User: The target is a DUF448 domain-containing protein from Brevibacterium: MCLACRKREPMSRLVRLAVVDESTPHIAVDGQRRLPGRGAWIHPDQRCVDSAVKRSAFRRALRTQAPAGAQLLDDIRRITESR

The starting design is a 94-residue minibinder: PPDEVIAVFERVPTPAGLYTRILSAFKPDGEFLHQVDSGPYVTEKYLRQMAEDLVEFLREEDGIENLDRDAILRFLREARREGLPRSVARIPVQ

The predicted pose of the binder on its target:
Amino acid sequence: MCLACRKREPMSRLVRLAVVDESTPHIAVDGQRRLPGRGAWIHPDQRCVDSAVKRSAFRRALRTQAPAGAQLLDDIRRITESR
Amino acid sequence: PPDEVIAVFERVPTPAGLYTRILSAFKPDGEFLHQVDSGPYVTEKYLRQMAEDLVEFLREEDGIENLDRDAILRFLREARREGLPRSVARIPVQ
């Protein structure tokens, strides 16, 4: 399910996100779907990204205080552009 | 509100040649409610996280207040033990 629009999708159409819990927790793209812990999924679509930023949906879906940082947004945008 | 939820636990192939595990919830009529995962790992910590997450998301998003978390966890433990690609159970709403 896309965390932004809440539509159920084949997982091949979505990007998995997870919290990386190093010295400073952050939200990262999990392109190989290997990161442990709670995952959240989003369409690689600028509308879904913008909506998720506006509504703070990344933090809610991942149940985290970690911010949706500029690197995360850039990484998702790169996937969107490569389509 | 429904008095039970249909839980589905399944493994899905990843690009890296591993499996991720997905826990999905449906109404008895087949309507999709929510899904959660904890990546490719199925140690006790991750099963507990999925059970807790499903309860909390269904409460917050679908108004299902008393989904039996312990029943979900028992279901997940049995599904892990069986190792089937897909398992299904009815989970009571108390």
């Amino acid at each position: 399910m896309c965390l932004a629009c809440r539509k159920r999708e084949p997982m091949s159409r979505l990007v998995r996100l997870a919290v990386v819990d190093e010295s400073t927790p952050h939200i990262a793209v999990d392109g190989q779907r290997r990161l442990p812990g709670r995952g959240a999924w989003i369409h690689p679509d600028q509308r879904c990204v913008d909506s998720a930023v506006k509504r703070s949906a990344f933090r809610r879906a991942l149940r985290t205080q970690a911010p949706a940082g500029a690197q995360l947004l850039d990484d998702i945008r790169r996937i969107t552009e490569s389509r | 509100p429904p008095d039970e939820v249909i839980a589905v636990f399944e493994r899905v192939p990843t690009p890296a040649g591993l499996y991720t595990r997905i826990l999905s919830a449906f109404k008895p009529d087949g309507e999709f409610l929510h899904q959660v995962d904890s990546g490719p790992y199925v140690t006790e910590k991750y099963l507990r996280q999925m059970a807790e997450d499903l309860v909390e998301f269904l409460r917050e998003e679908d108004g299902i207040e008393n989904l039996d978390r312990d029943a979900i966890l028992r279901f997940l433990r049995e599904a892990r033990r069986e190792g089937l690609p897909r398992s299904v159970a009815r989970i009571p709403v108390q």

What is the site like?

Reply: It is mostly loops and rich in arginine. The binder's strands and loops cover target M1, R8, M11, R16, W41 and the R33–G39 loop, while its first helix faces target R6, R38 and R63. All structures and binding outcomes here are computed, and none has been checked by experiment.

User: What happens with F32→M and G39→A?

Reply: This design scores below its parent, the best design so far, which stays until something beats it. In the binder's loops, M32 keeps phenylalanine's contacts with target M1 and R8, and A39 only grazes the target. Neighboring binder S38 loses its backbone hydrogen bond to target G37, though either mutation could be responsible.

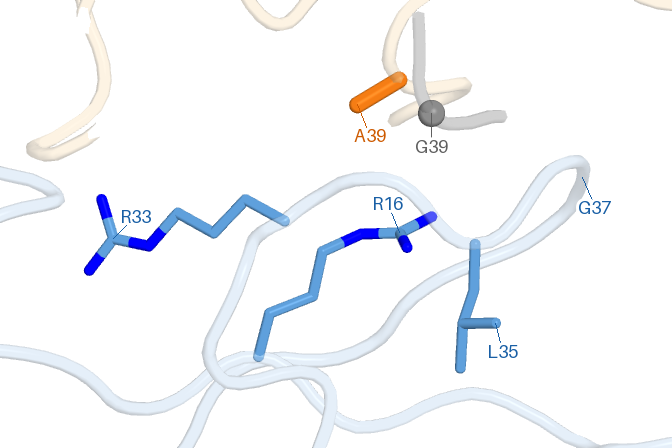
G39→A near target R16, R33, L35 and G37, with the old residue gray, the new orange and the target blue. The close-ups each come from a single predicted structure, whose polar contacts are dashed; the text follows the consensus of the predictions, so the two can differ.

User: What about D53→A?

Reply: Predicted binding is far weaker. Alanine removes the helix's salt bridge to target R38, and no reliable complex emerges, suggesting that this charge pair is an anchor.

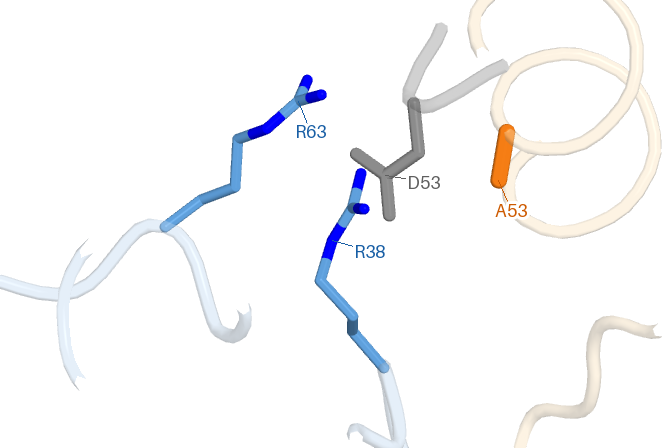
D53→A beside target R38 and R63.

User: And Q49→D?

Reply: It scores below the parent. The helix glutamine rests against target G37 and R38. Aspartate hardly reaches that arginine, so length may matter more here than complementary charge.

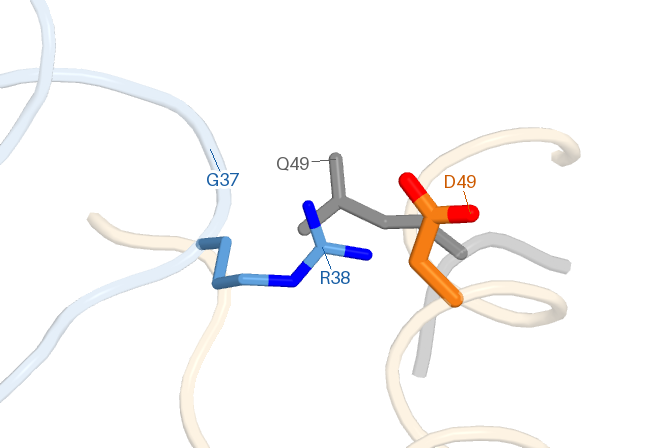
Q49→D beside target G37 and R38.

User: How do P15→D and F57→E fare?

Reply: They weaken predicted binding. Loop position 15 loses contact with target R33. On the helix, E57 forms salt bridges with target R38, R60 and R63, but gives up the ring's packing against target A61 and R63. The added charge pairs apparently cannot offset the losses.

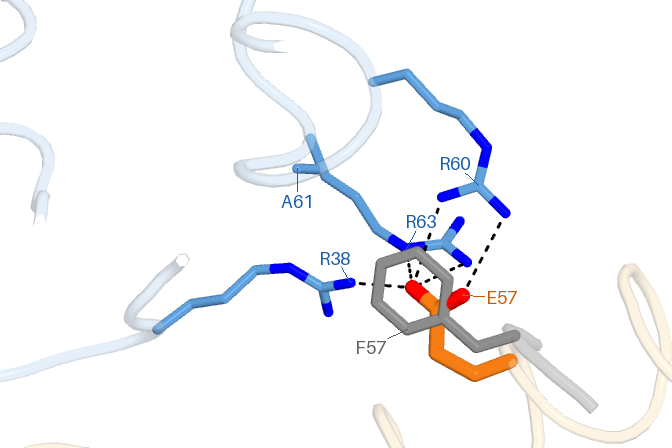
F57→E among target R38, R60, A61 and R63.

User: What about H34→N with E56→D?

Reply: The pair scores above the parent and is carried forward. On the third strand, N34 largely gives up histidine's contact with target M1. On the helix, D56 stays against target R63 and adds a salt bridge to it, a plausible source of the gain, although neither mutation is tested alone.

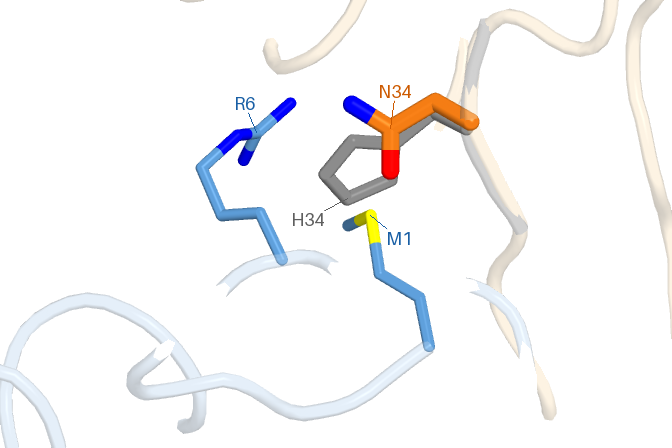
H34→N near target M1 and R6.

User: And S38→K with Q49→E?

Reply: That design falls far below the parent. Binder K38 keeps the strand's backbone hydrogen bond to target G37 but brings a positive charge close to target R38, probably causing repulsion. Binder E49 also loses most of its contact with that arginine.

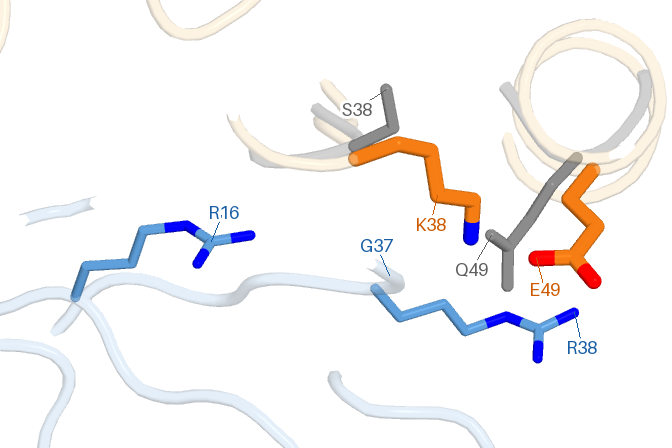
S38→K and Q49→E near target R16, G37 and R38.

User: What do T20→L and E60→W do?

Reply: Predicted binding is stronger, and both are kept. On the second strand, threonine only brushes the target, whereas leucine fits against target R16, R33 and W41, probably filling spare space. On the helix, W60 trades a salt bridge with target R63 for packing. Both fit arginine's chemistry, since its hydrocarbon stem and flat tip can lie against nonpolar groups.

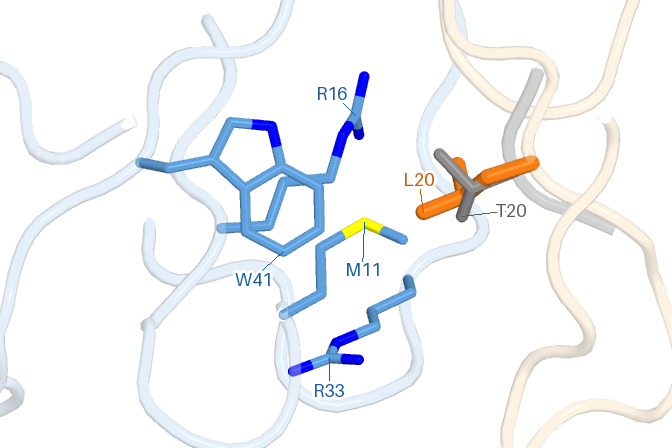
T20→L among target M11, R16, R33 and W41.

User: How about Y41→Q and Q49→R?

Reply: Together they score below the parent. Binder Q41 loses most of the loop tyrosine's contact with target P36. Binder R49 still touches target R38, but sets like charges side by side. Either could hurt.

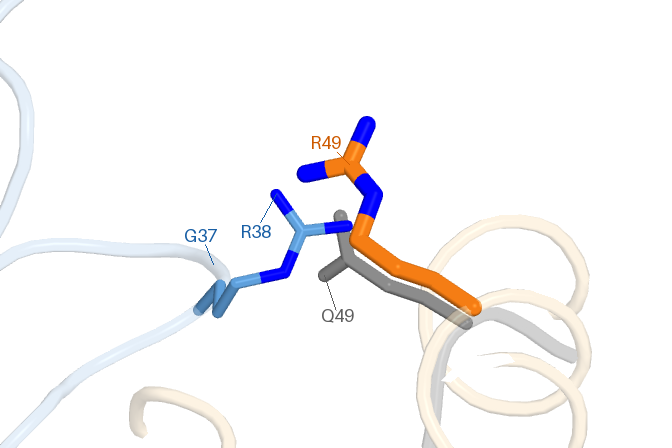
Q49→R beside target G37 and R38.

User: And Q49→E with W60→E?

Reply: The result is weaker predicted binding. Binder E49 stays against target R38, while E60 scarcely meets target R63 and does not recover its earlier salt bridge. Losing tryptophan's packing may explain the drop, though E49 could contribute.

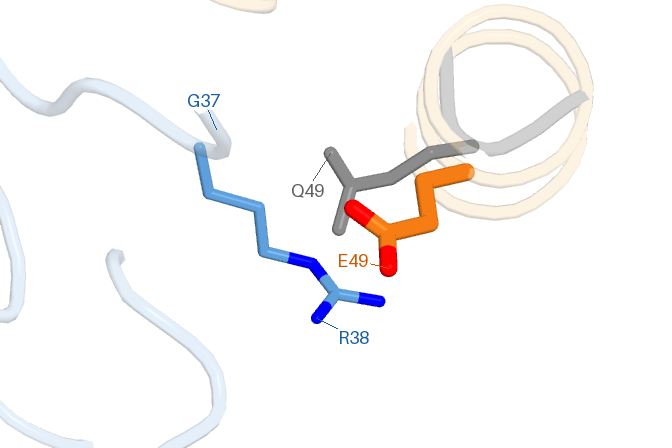
Q49→E beside target G37 and R38.

User: What comes of Y46→H and E52→P?

Reply: The design scores far below the parent, with no dependable binding geometry. Binder Y46 normally covers target P36 and G37, while E52 hardly engages the target. Histidine may cover that loop poorly, and proline may disrupt the binder's helix.

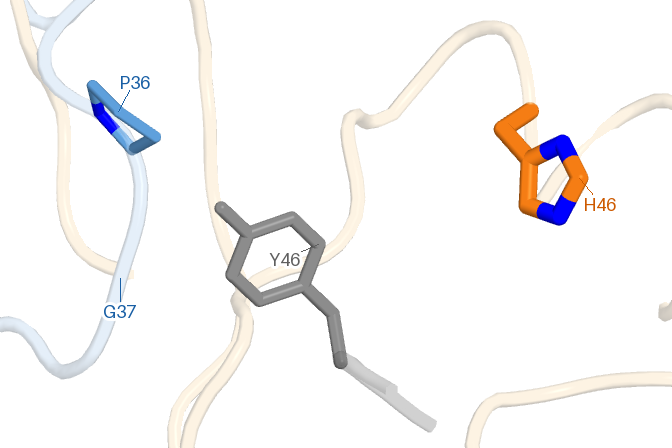
Y46→H laid onto the parent's pose, near target P36 and G37.

User: What about F32→E?

Reply: Predicted binding is much weaker, and the binder's placement becomes uncertain. The loop phenylalanine lies against target M1 and R8, a patch that seems to need nonpolar bulk despite the arginine's charge.

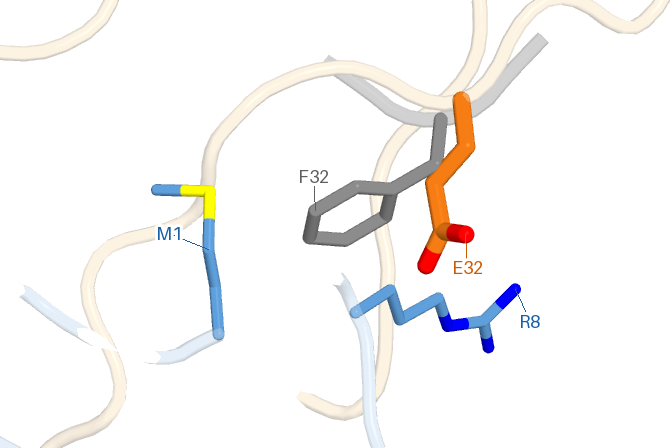
F32→E laid onto the parent's pose, near target M1 and R8.

User: And L20→N with Y41→K?

Reply: This scores far below the parent and gives no trustworthy complex. Small, polar asparagine probably cannot replace leucine against target R16, R33 and W41. Lysine removes the ring beside target P36 and adds positive charge near an already positive surface.

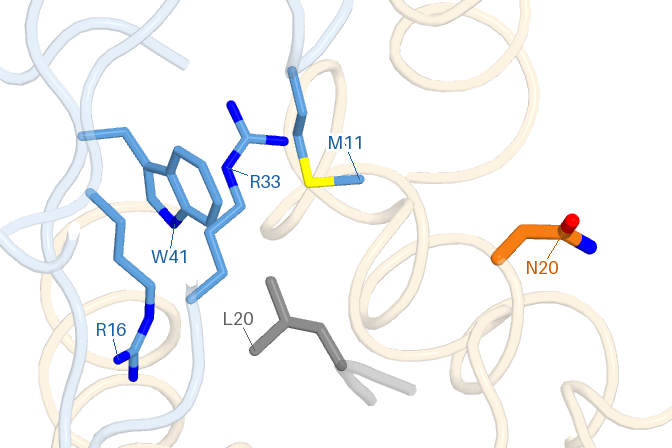
L20→N laid onto the parent's pose, among target M11, R16, R33 and W41.

User: How does V42→F fare?

Reply: It strengthens predicted binding and joins the parent. Neither residue at this loop position touches the target consistently. Nearby, binder D37 gains packing with target G39 and W41, while binder S38 loses its backbone hydrogen bond to target G37. The contacts do not clearly explain the gain.

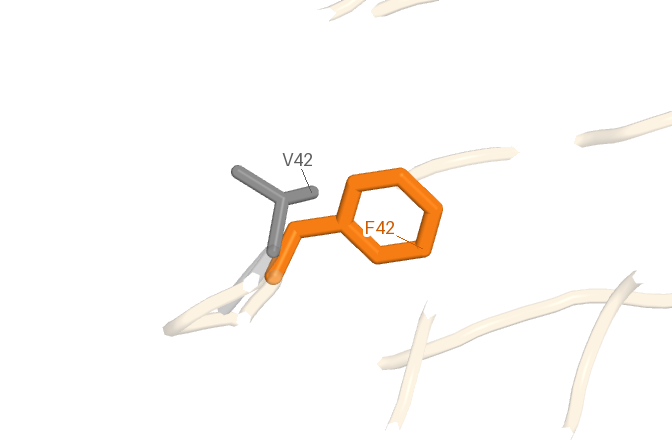
V42→F, with no target residue close enough to draw.

User: What about F57→V and E61→V?

Reply: They score below the parent. Both helix valines seem too short: position 57 loses most of its contact with target A61 and R63, and position 61 loses its salt bridge to target R6. Binder W60 also comes away from target R63.

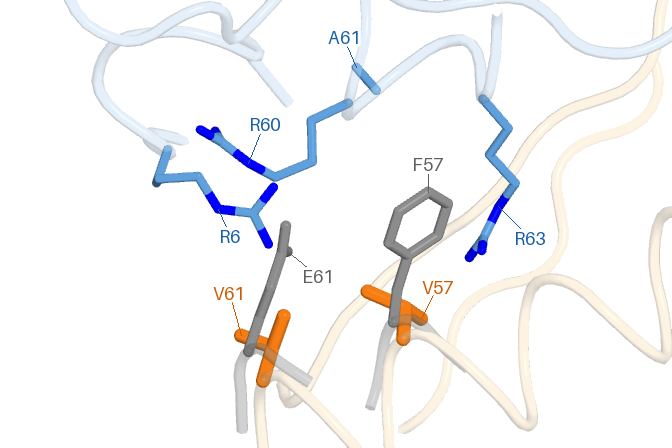
F57→V and E61→V near target R6, R60, A61 and R63.

User: And S38→Y with G39→E?

Reply: Predicted binding is far weaker. Binder Y38 adds a hydrogen bond to target R38, and E39 meets target R34, L35 and P36, but binder P40 loses target R33 and R34. Larger residues may distort this strand end, though the contacts alone do not explain so large a drop.

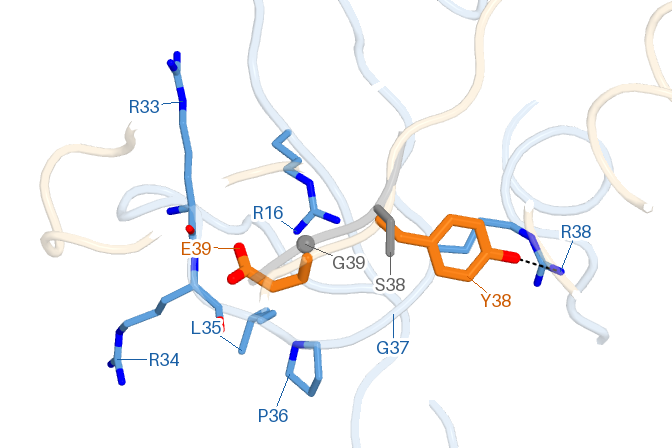
S38→Y and G39→E beside target R16 and the R33–R38 loop.

User: What do Q49→Y and E61→Q do?

Reply: The design comes in below the parent. Binder Y49 still touches target R38 but loses glutamine's hydrogen bond to its backbone. Binder Q61 stays against target R6 without the salt bridge. Packing alone seems a poor substitute for these polar links.

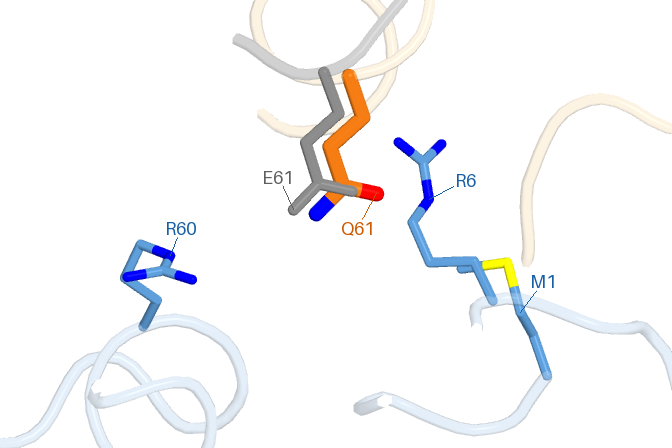
E61→Q near target M1, R6 and R60.

User: And D53→N?

Reply: It scores far below the parent, with no reliable placement. In the parent, D53 forms salt bridges with target R38 and R63. Asparagine is similar in size but neutral, so this result, like the alanine one, points to the charge itself.

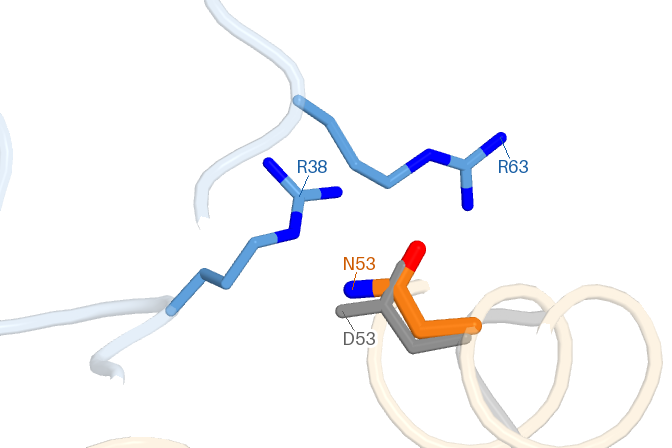
D53→N laid onto the parent's pose, beside target R38 and R63.

User: Which design is best overall?

Reply: The one carrying T20→L, H34→N, V42→F, E56→D and E60→W scores far above the start and has a confidently predicted interface.

Its sequence is: PPDEVIAVFERVPTPAGLYLRILSAFKPDGEFLNQVDSGPYFTEKYLRQMAEDLVDFLRWEDGIENLDRDAILRFLREARREGLPRSVARIPVQ

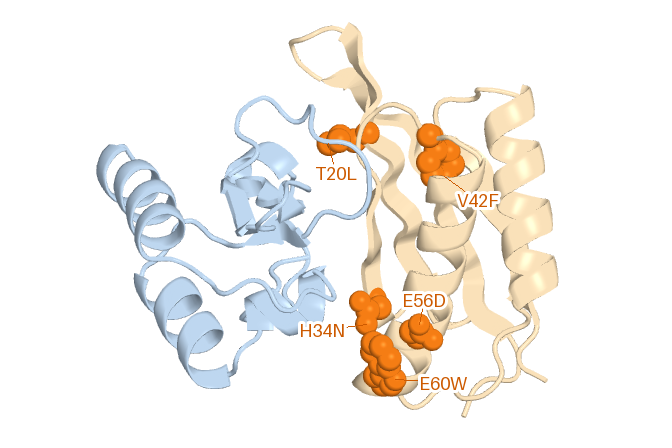
The final complex, with the target pale blue, the binder pale orange and side chains that differ from the start as orange spheres.

User: What does this target want from a binder?

Reply: The predictions favor well-placed acids combined with nonpolar packing. Single mutations make the clearest case for a negative charge at binder position 53, facing target R38 and R63, and a nonpolar residue such as F32 against target M1 and R8. They also favor binder F42, for unclear reasons, and Q49 over aspartate beside target R38. No design replacing that glutamine improves.

Paired mutations give less certain support to binder L20 against target R16, R33 and W41, Y46 over target P36 and G37, and E61 beside target R6. The same goes for binder D56, F57 and W60, an acid and two aromatics around target R63. Binder D37 links target R16, G39 and W41, but is never varied.

The predictions disfavor positive charges near target R38, bulky residues at binder positions 38 and 39, and possibly proline in the contacting helix. They also argue against swapping interface aromatics for acids simply because an arginine is close.